Engineer: The target is an ImmA/IrrE family metallo-endopeptidase from Actinomycetaceae.

Target sequence: MTDLELIAALEREGVHVVFLPYPKPGAYWHEQRLIIVDARLSPRWQRCTLAHEAVHAWFGHDGPCEPAREAWVDEHAAGLLISEAEYRLAERIHGSDVHGIADELDVTDWIVEAYRRRLANVA

Starting minibinder: MLERLIALREEFFGEPDRYKEVMAEIRAALPQAEAEVARLEASGDDSEETRDEIVMLKTFIKGFKVMLKLPWSADQIRRRVRQ

Modelled complex:
């Protein structure tokens, strides 16, 4: 899913997305229905961060979340960004090389790690 | 101008009790920021520094216009900023 498609889906549901220089990679402000993504991040980091904040928005999270919920959010964001078919092909090429898989899929390492947790949890 | 917009973003989140005053300052700054973009685009300066400044000014202008329409409160900003 591209940034444009994700932003369009969020806007249709009343969630605003803005890019500003920001001291954290991103934030979701629930009462404002606002996602902020740090404008200084690379496009890859922006896309992964946007997916993370989109999960907070869709599940209505308000305020700081505990580490377990953040991990859960990362797993869901990884599912938005990576198809199983794409992942399996990248894994055949790169084996267990997280950096290689992340480059192949054009996502951050932490999204690949979250995707792997998602697969392990289903098993 | 860019330094002014950066400072306004920092004041908005860093001084929650003043957020209404900061919103008014942002609202006043936006036409001036748009004029600065127009001036830079018309200058004929195509250096990387000028291109980056134009992009960042446009980013602030777009983001601030959205933020100005939203329902803020000092309590919400204060609670979230402390995190």
């Amino acid at each position: 899913m591209t940034d444009l498609e994700l932003i369009a889906a969020l806007e249709r549901e009343g969630v605003h997305v803005v890019f500003l220089p920001y001291p954290k990679p991103g934030a979701y402000w629930h009462e404002q229905r606002l996602i902020i993504v740090d404008a200084r991040l690379s496009p890859r980091w922006q896309r992964c961060t946007l997916a993370h904040e989109a999960v907070h928005a869709w599940f209505g999270h308000d305020g700081p979340c505990e580490p377990a919920r953040e991990a859960w959010v990362d797993e869901h964001a990884a599912g938005l960004l990576i198809s199983e078919a794409e992942y399996r092909l990248a894994e055949r090429i790169h084996g267990s090389d997280v950096h290689g898989i992340a480059d192949e899929l054009d996502v951050t390492d932490w999204i690949v790690e979250a995707y792997r947790r998602r697969l392990a949890n289903v098993a | 101008m860019l330094e002014r917009l950066i400072a306004l973003r920092e004041e908005f989140f860093g001084e929650p009790d003043r957020y209404k005053e900061v919103m008014a300052e942002i609202r006043a700054a936006l036409p001036q920021a748009e004029a600065e973009v127009a001036r830079l685009e018309a200058s004929g300066d195509d250096s990387e520094e000028t291109r980056d400044e134009i992009v960042m000014l446009k980013t602030f202008i777009k983001g601030f216009k959205v933020m100005l329409k939203l329902p803020w409160s000092a309590d919400q900003i204060r609670r979230r900023v402390r995190q």

Every structure and binding outcome here comes from computation, not experiment.

Does the binder edit V66A improve binding, or is it a liability?

Analyst: It's a predicted liability, so the starting design remains our template. Position 66 is in the binder's third helix, but neither version docks reliably, so contacts can't explain the loss.

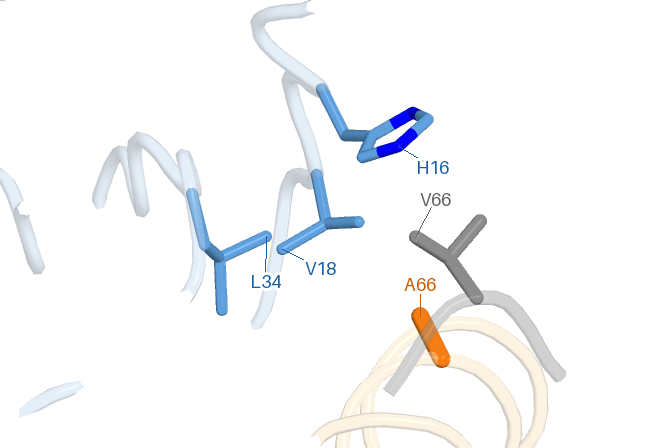
V66A, with the old side chain gray, the new one orange, and target His16, Val18 and Leu34 blue. Dashes in these pictures mark polar contacts in a single prediction; the text counts only contacts that most of the models share.

Engineer: Does R80M make this a better binder?

Analyst: No, it's predicted to be about the same, and we keep the template. Met80, in a binder loop, rests against target Trp29 and Gly63, whereas the arginine version has no dependable placement. Those contacts bring no clear advantage.

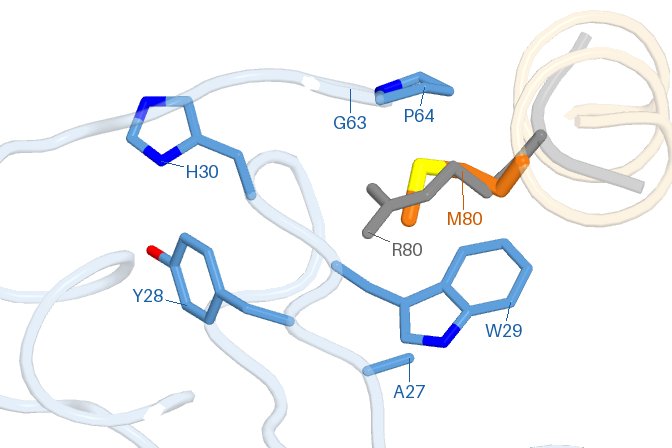
R80M beside target Tyr28, Trp29 and Gly63.

Engineer: Does R82E leave affinity intact?

Analyst: Predicted affinity actually increases, and this becomes the template. The binder now has a defined pose, yet its loop residue Glu82 holds no consistent contact with the target, leaving the benefit of the charge reversal unexplained.

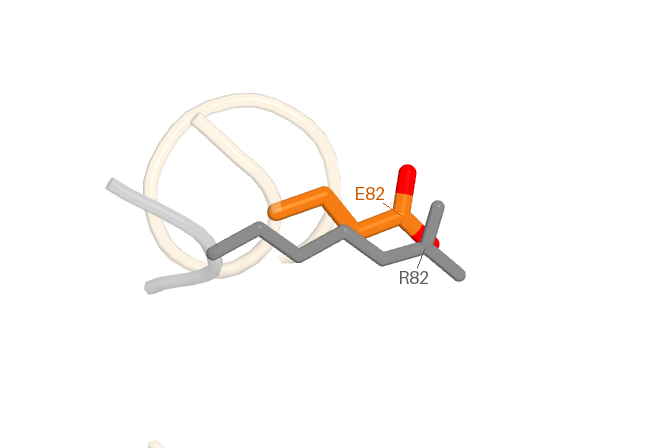
R82E, with no target residue near enough to draw.

Engineer: I'm tempted to drop F60L+P71D. Would I miss a better binder?

Analyst: No, drop it; predicted binding declines. In the template, Phe60 of helix 3 lies against target Leu20 and Pro21, and the backbone of loop residue Pro71 hydrogen-bonds to target Gln32. The variant's placement is uncertain, and either edit could be responsible.

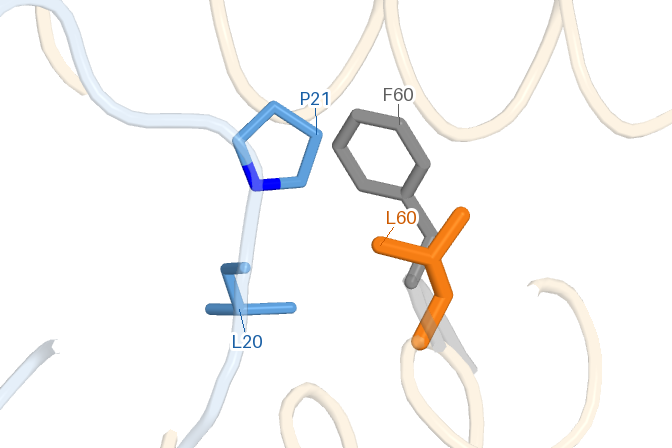
F60L beside target Leu20 and Pro21.

Engineer: Where does M67L+R80V stand relative to the template?

Analyst: Far behind in the predictions. The binder's Met67, in helix 3, grazes target Leu20 and Leu34, while its Arg80 hydrogen-bonds to the target's Tyr28 backbone and leans on Trp29. The variant has no reliable pose. Valine's side chain can't form that hydrogen bond, but this step doesn't separate the edits.

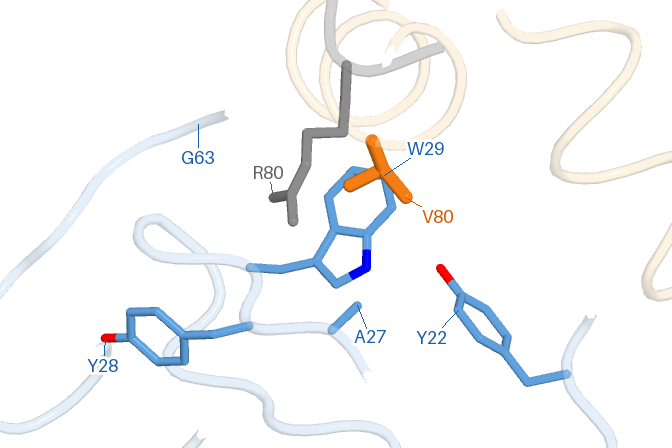
R80V overlaid on the template's pose, near target Tyr28 and Trp29.

Engineer: With F13A, would the complex be more or less stable?

Analyst: Less stable, as modelled. Phe13, in binder helix 1, nestles against target Tyr22 and Trp29. Alanine probably leaves those aromatic rings uncovered, and the binder no longer docks convincingly.

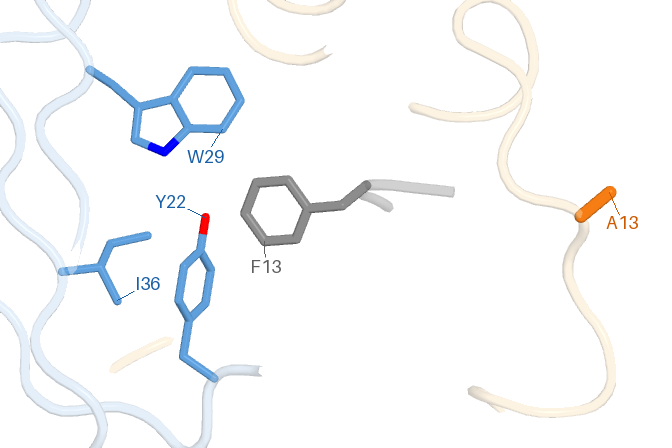
F13A overlaid on the template's pose, near target Tyr22, Trp29 and Ile36.

Engineer: Does V66I help binding or hurt it?

Analyst: Neither; it's predicted to be neutral, so the binder keeps Val66. Both side chains sit against target His16 and Val18. They are similar branched hydrophobes, and the extra carbon appears to be tolerated without adding anything.

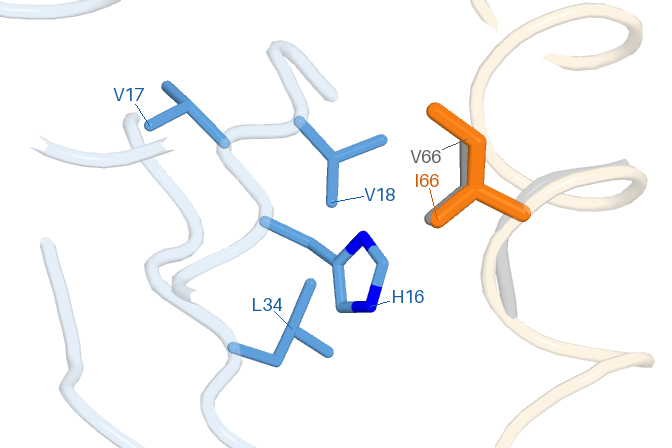
V66I beside target His16, Val18 and Leu34.

Engineer: Does T59Y+Q76F make a better binder?

Analyst: No, a much worse one by prediction. The template's Thr59, in helix 3, contacts target Phe19, and its Gln76, in helix 4, hydrogen-bonds to target Glu31 and Gln32. With both aromatics, no clear pose emerges. Added bulk or lost hydrogen bonds could each be the cause.

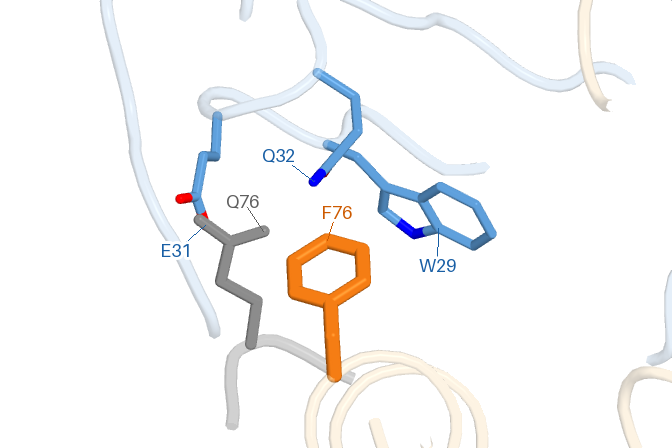
Q76F beside target Trp29, Glu31 and Gln32.

Engineer: Is affinity preserved with M67R?

Analyst: No, predicted affinity drops sharply. Binder Met67 only brushes target Leu20 and Leu34, yet arginine leaves the docking uncertain. A charge is probably costly beside two leucines, which offer it no polar partner.

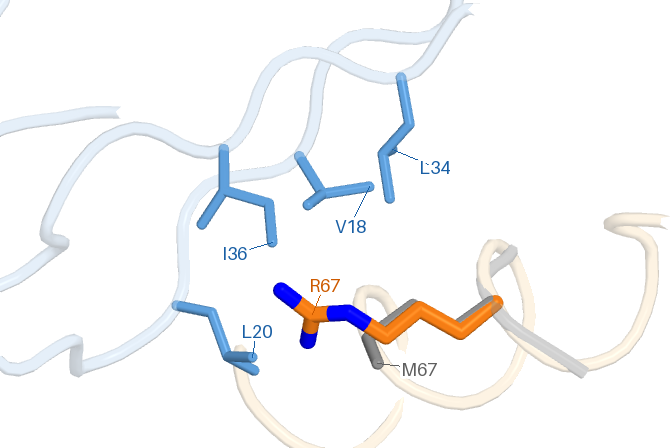
M67R overlaid on the template's pose, near target Leu20 and Leu34.

Engineer: Would skipping V66W mean missing a better binder?

Analyst: No, skip it; modelled binding declines steeply. Binder Val66 fits against target His16 and Val18, while the tryptophan variant finds no settled position. Since isoleucine is tolerated, the large indole ring likely exceeds the available room.

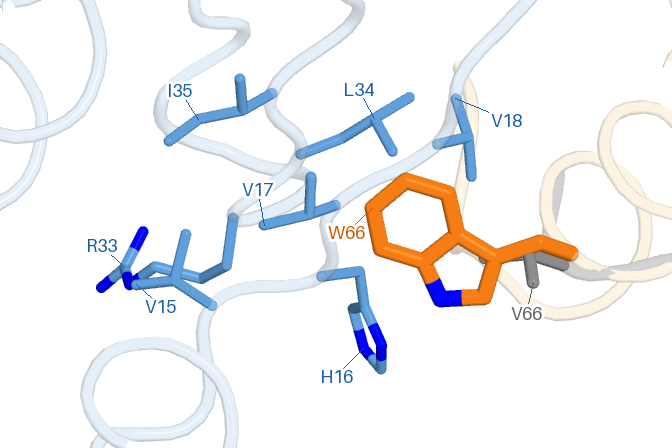
V66W overlaid on the template's pose, near target His16, Val18 and Leu34.

Engineer: Where does F13R rank against the template?

Analyst: Far behind in predicted binding. The packing of binder Phe13 on target Tyr22 and Trp29 gives way to an unresolved pose. Arginine can stack on aromatic rings, but this result and the alanine one suggest the patch needs nonpolar bulk.

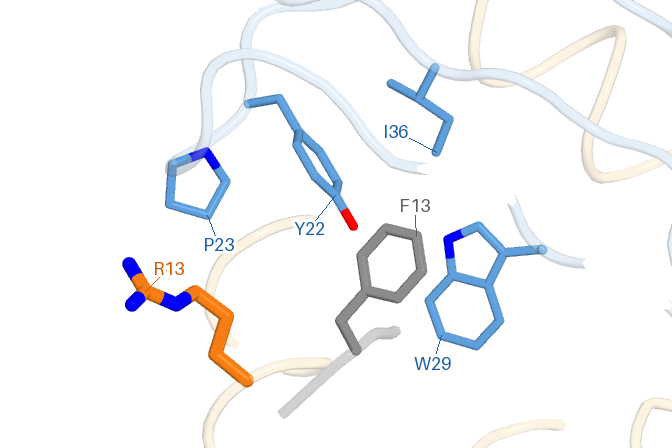
F13R overlaid on the template's pose, near target Tyr22, Trp29 and Ile36.

Engineer: Would V66Y+Q76I make the complex more or less stable?

Analyst: Much less stable, as computed. Binder Val66 meets target His16 and Val18, and binder Gln76 bonds to target Glu31 and Gln32, but the variant can't be placed reliably. Tyrosine may crowd its site, and isoleucine lacks glutamine's amide; their shares of the loss are unknown.

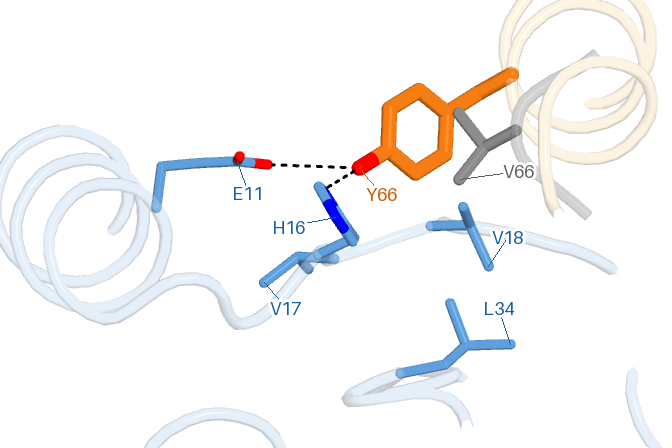
V66Y beside target His16, Val18 and Leu34.

Engineer: Is T59L+F60L an improvement or a liability?

Analyst: A large predicted improvement, and both edits join R82E in the template. Where binder Thr59 packed against target Phe19, Leu59 lightly touches target Phe19, Leu20 and Ala39. Binder Leu60 keeps phenylalanine's contacts with target Leu20 and Pro21. A close approach between like charges, binder Arg9 and target Arg40, also disappears. A more hydrophobic helix face may help, though this step credits neither edit alone.

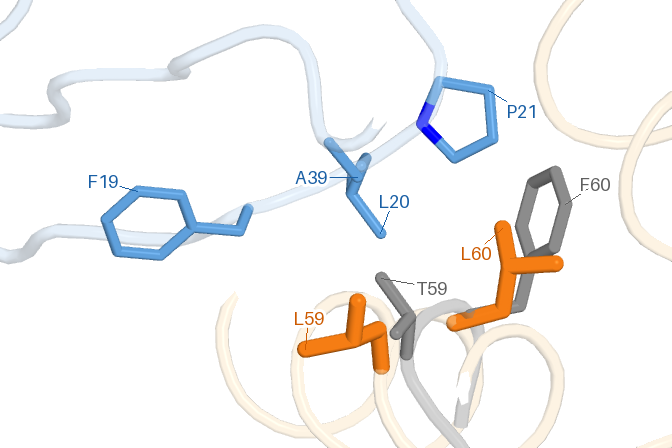
T59L+F60L beside target Phe19, Leu20, Pro21 and Ala39.

Engineer: Does R80P give us a better binder?

Analyst: Yes, a far better one in the predictions, so it's carried forward. Binder Pro80 stays against target Trp29 but gives up arginine's hydrogen bond to target Tyr28 and its contact with Gly63. Binder Gln76 gains a backbone hydrogen bond to target Trp29 while losing its bond to Glu31, and binder Arg9 now reaches target Leu20. Proline restricts the backbone, so it may hold the loop in a shape suited to binding.

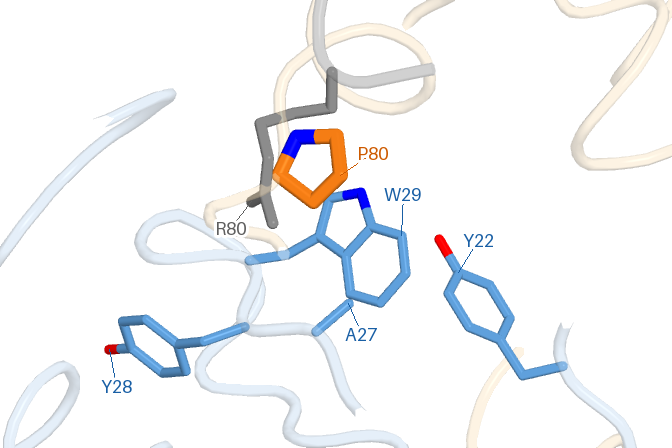
R80P, with the old binder overlaid on the new pose, near target Tyr28 and Trp29.

Engineer: Does the reversal L59T leave affinity intact?

Analyst: No, expected affinity falls a long way, so the binder keeps Leu59. Leucine only skims target Phe19 and Ala39, whereas threonine packs against Phe19, so the direct contacts don't explain it. Elsewhere, binder Arg9 loses target Leu20 and binder Pro80 picks up target Ala27. This step does show that leucine matters in its own right, perhaps because a hydroxyl suits that nonpolar surface poorly.

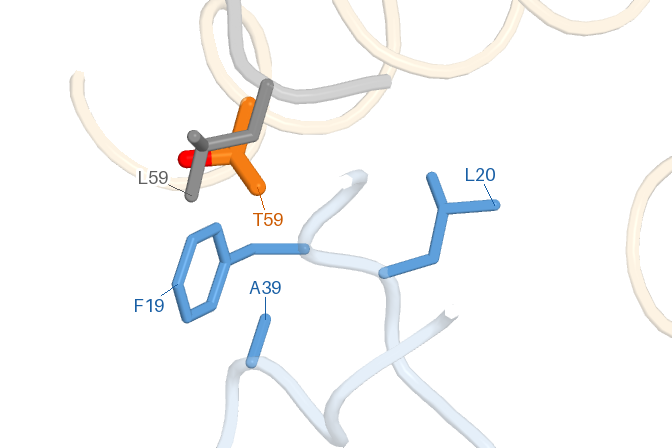
L59T beside target Phe19, Leu20 and Ala39.

Engineer: If I leave out P80F, do I miss a better binder?

Analyst: No, predicted binding is far weaker. Binder Pro80 rests on target Trp29, but with phenylalanine there's no trustworthy pose. An aromatic ring apparently can't substitute for proline's compact, constrained shape.

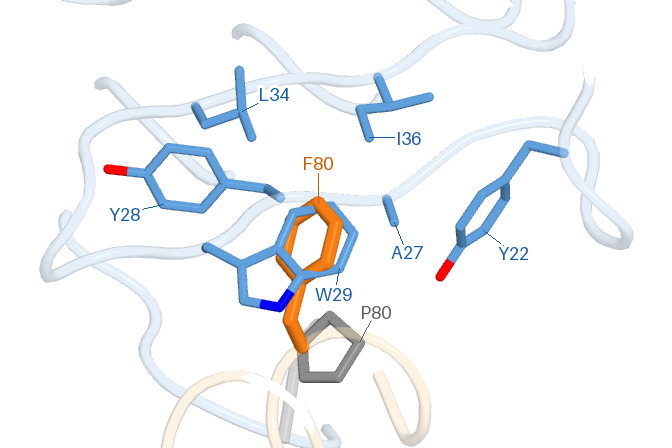
P80F overlaid on the template's pose, near target Tyr22, Ala27 and Trp29.

Engineer: How does P80L compare with the template?

Analyst: It's predicted to be far behind. Proline's contact with target Trp29 again gives way to uncertain docking. With methionine bringing no gain over arginine earlier, hydrophobicity alone seems insufficient here.

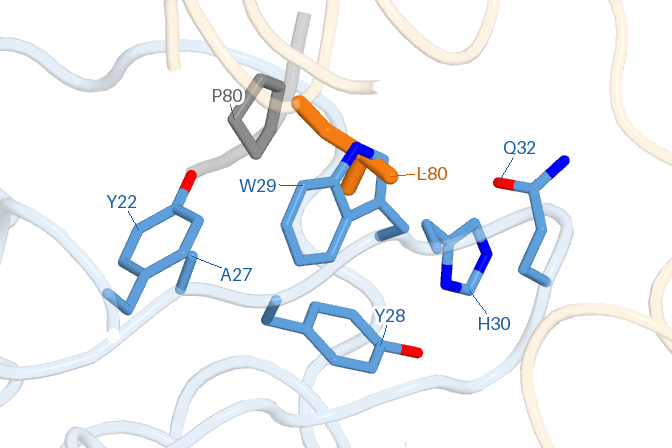
P80L overlaid on the template's pose, near target Ala27, Tyr28 and Trp29.

Engineer: If R9G went in, would the complex be more or less stable?

Analyst: More stable by prediction, and it enters the template. Arg9, in binder helix 1, lay against target Leu20; Gly9 just grazes target Pro21. Binder Ile6 now packs against target Pro21, binder Leu59 settles onto target Phe19, and binder Glu10 forms a salt bridge with target Arg40, although the binder's Met56 and Gln76 lose some packing. Glycine usually costs helix stability, so the gain plausibly comes from clearing a long, positive side chain out of its neighbors' way.

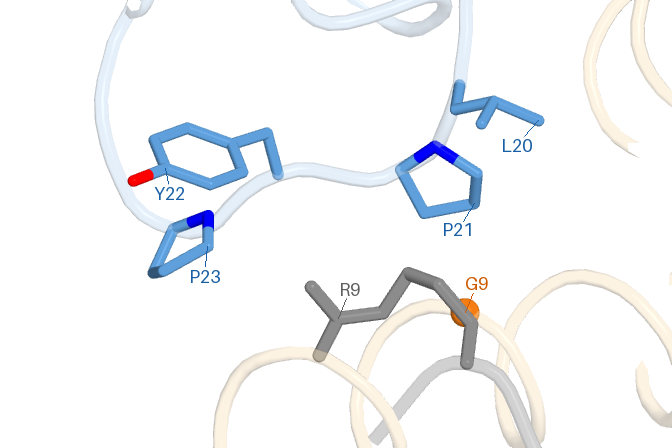
R9G beside target Leu20, Pro21 and Tyr22.

Engineer: Which design ranks highest overall?

Analyst: The one carrying R9G+T59L+F60L+R80P+R82E. It is predicted to bind far better than the start, with a confidently modelled interface.

Its sequence: MLERLIALGEEFFGEPDRYKEVMAEIRAALPQAEAEVARLEASGDDSEETRDEIVMLKLLIKGFKVMLKLPWSADQIRRPVEQ

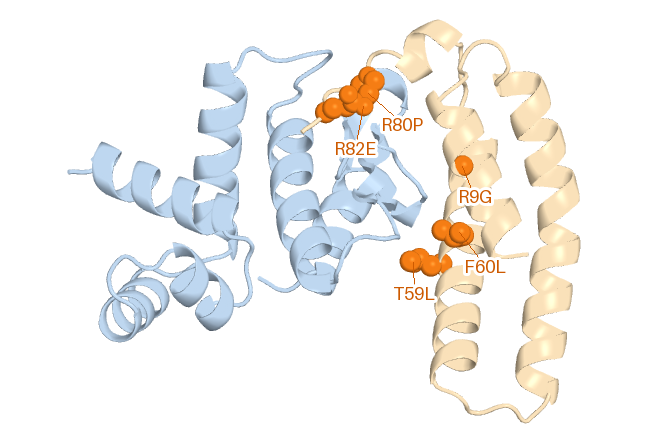
The whole final complex, with the target pale blue, the binder pale orange, and side chains that differ from the start as orange spheres.

Engineer: What does this target want from a binder?

Analyst: The predictions favor nonpolar side chains of the right size along the target's His16 to Pro21 stretch. On binder helix 3, that means leucine at 59, valine or isoleucine at 66, and methionine at 67. Leucine fits at 60, though its own benefit is never isolated. On helix 1, they favor Phe13 against target Tyr22, Trp29 and Ile36, and glycine over arginine at 9, with binder Glu10 paired to target Arg40.

Toward the binder's end, they favor proline at 80 and glutamate at 82, which in the final complex forms a salt bridge with target Lys24 and hydrogen-bonds to Tyr22. Binder Gln76 bonds to target Trp29, Glu31 and Gln32 and looks worth keeping, though it is only changed in pairs. The binder's Phe64, Leu70, Trp72, Val81 and Gln83 also make contacts, but no step tests them.

The predictions argue against alanine or arginine at binder position 13, threonine at 59, alanine or a large aromatic at 66, arginine at 67, and trading Pro80 for a bulkier hydrophobe.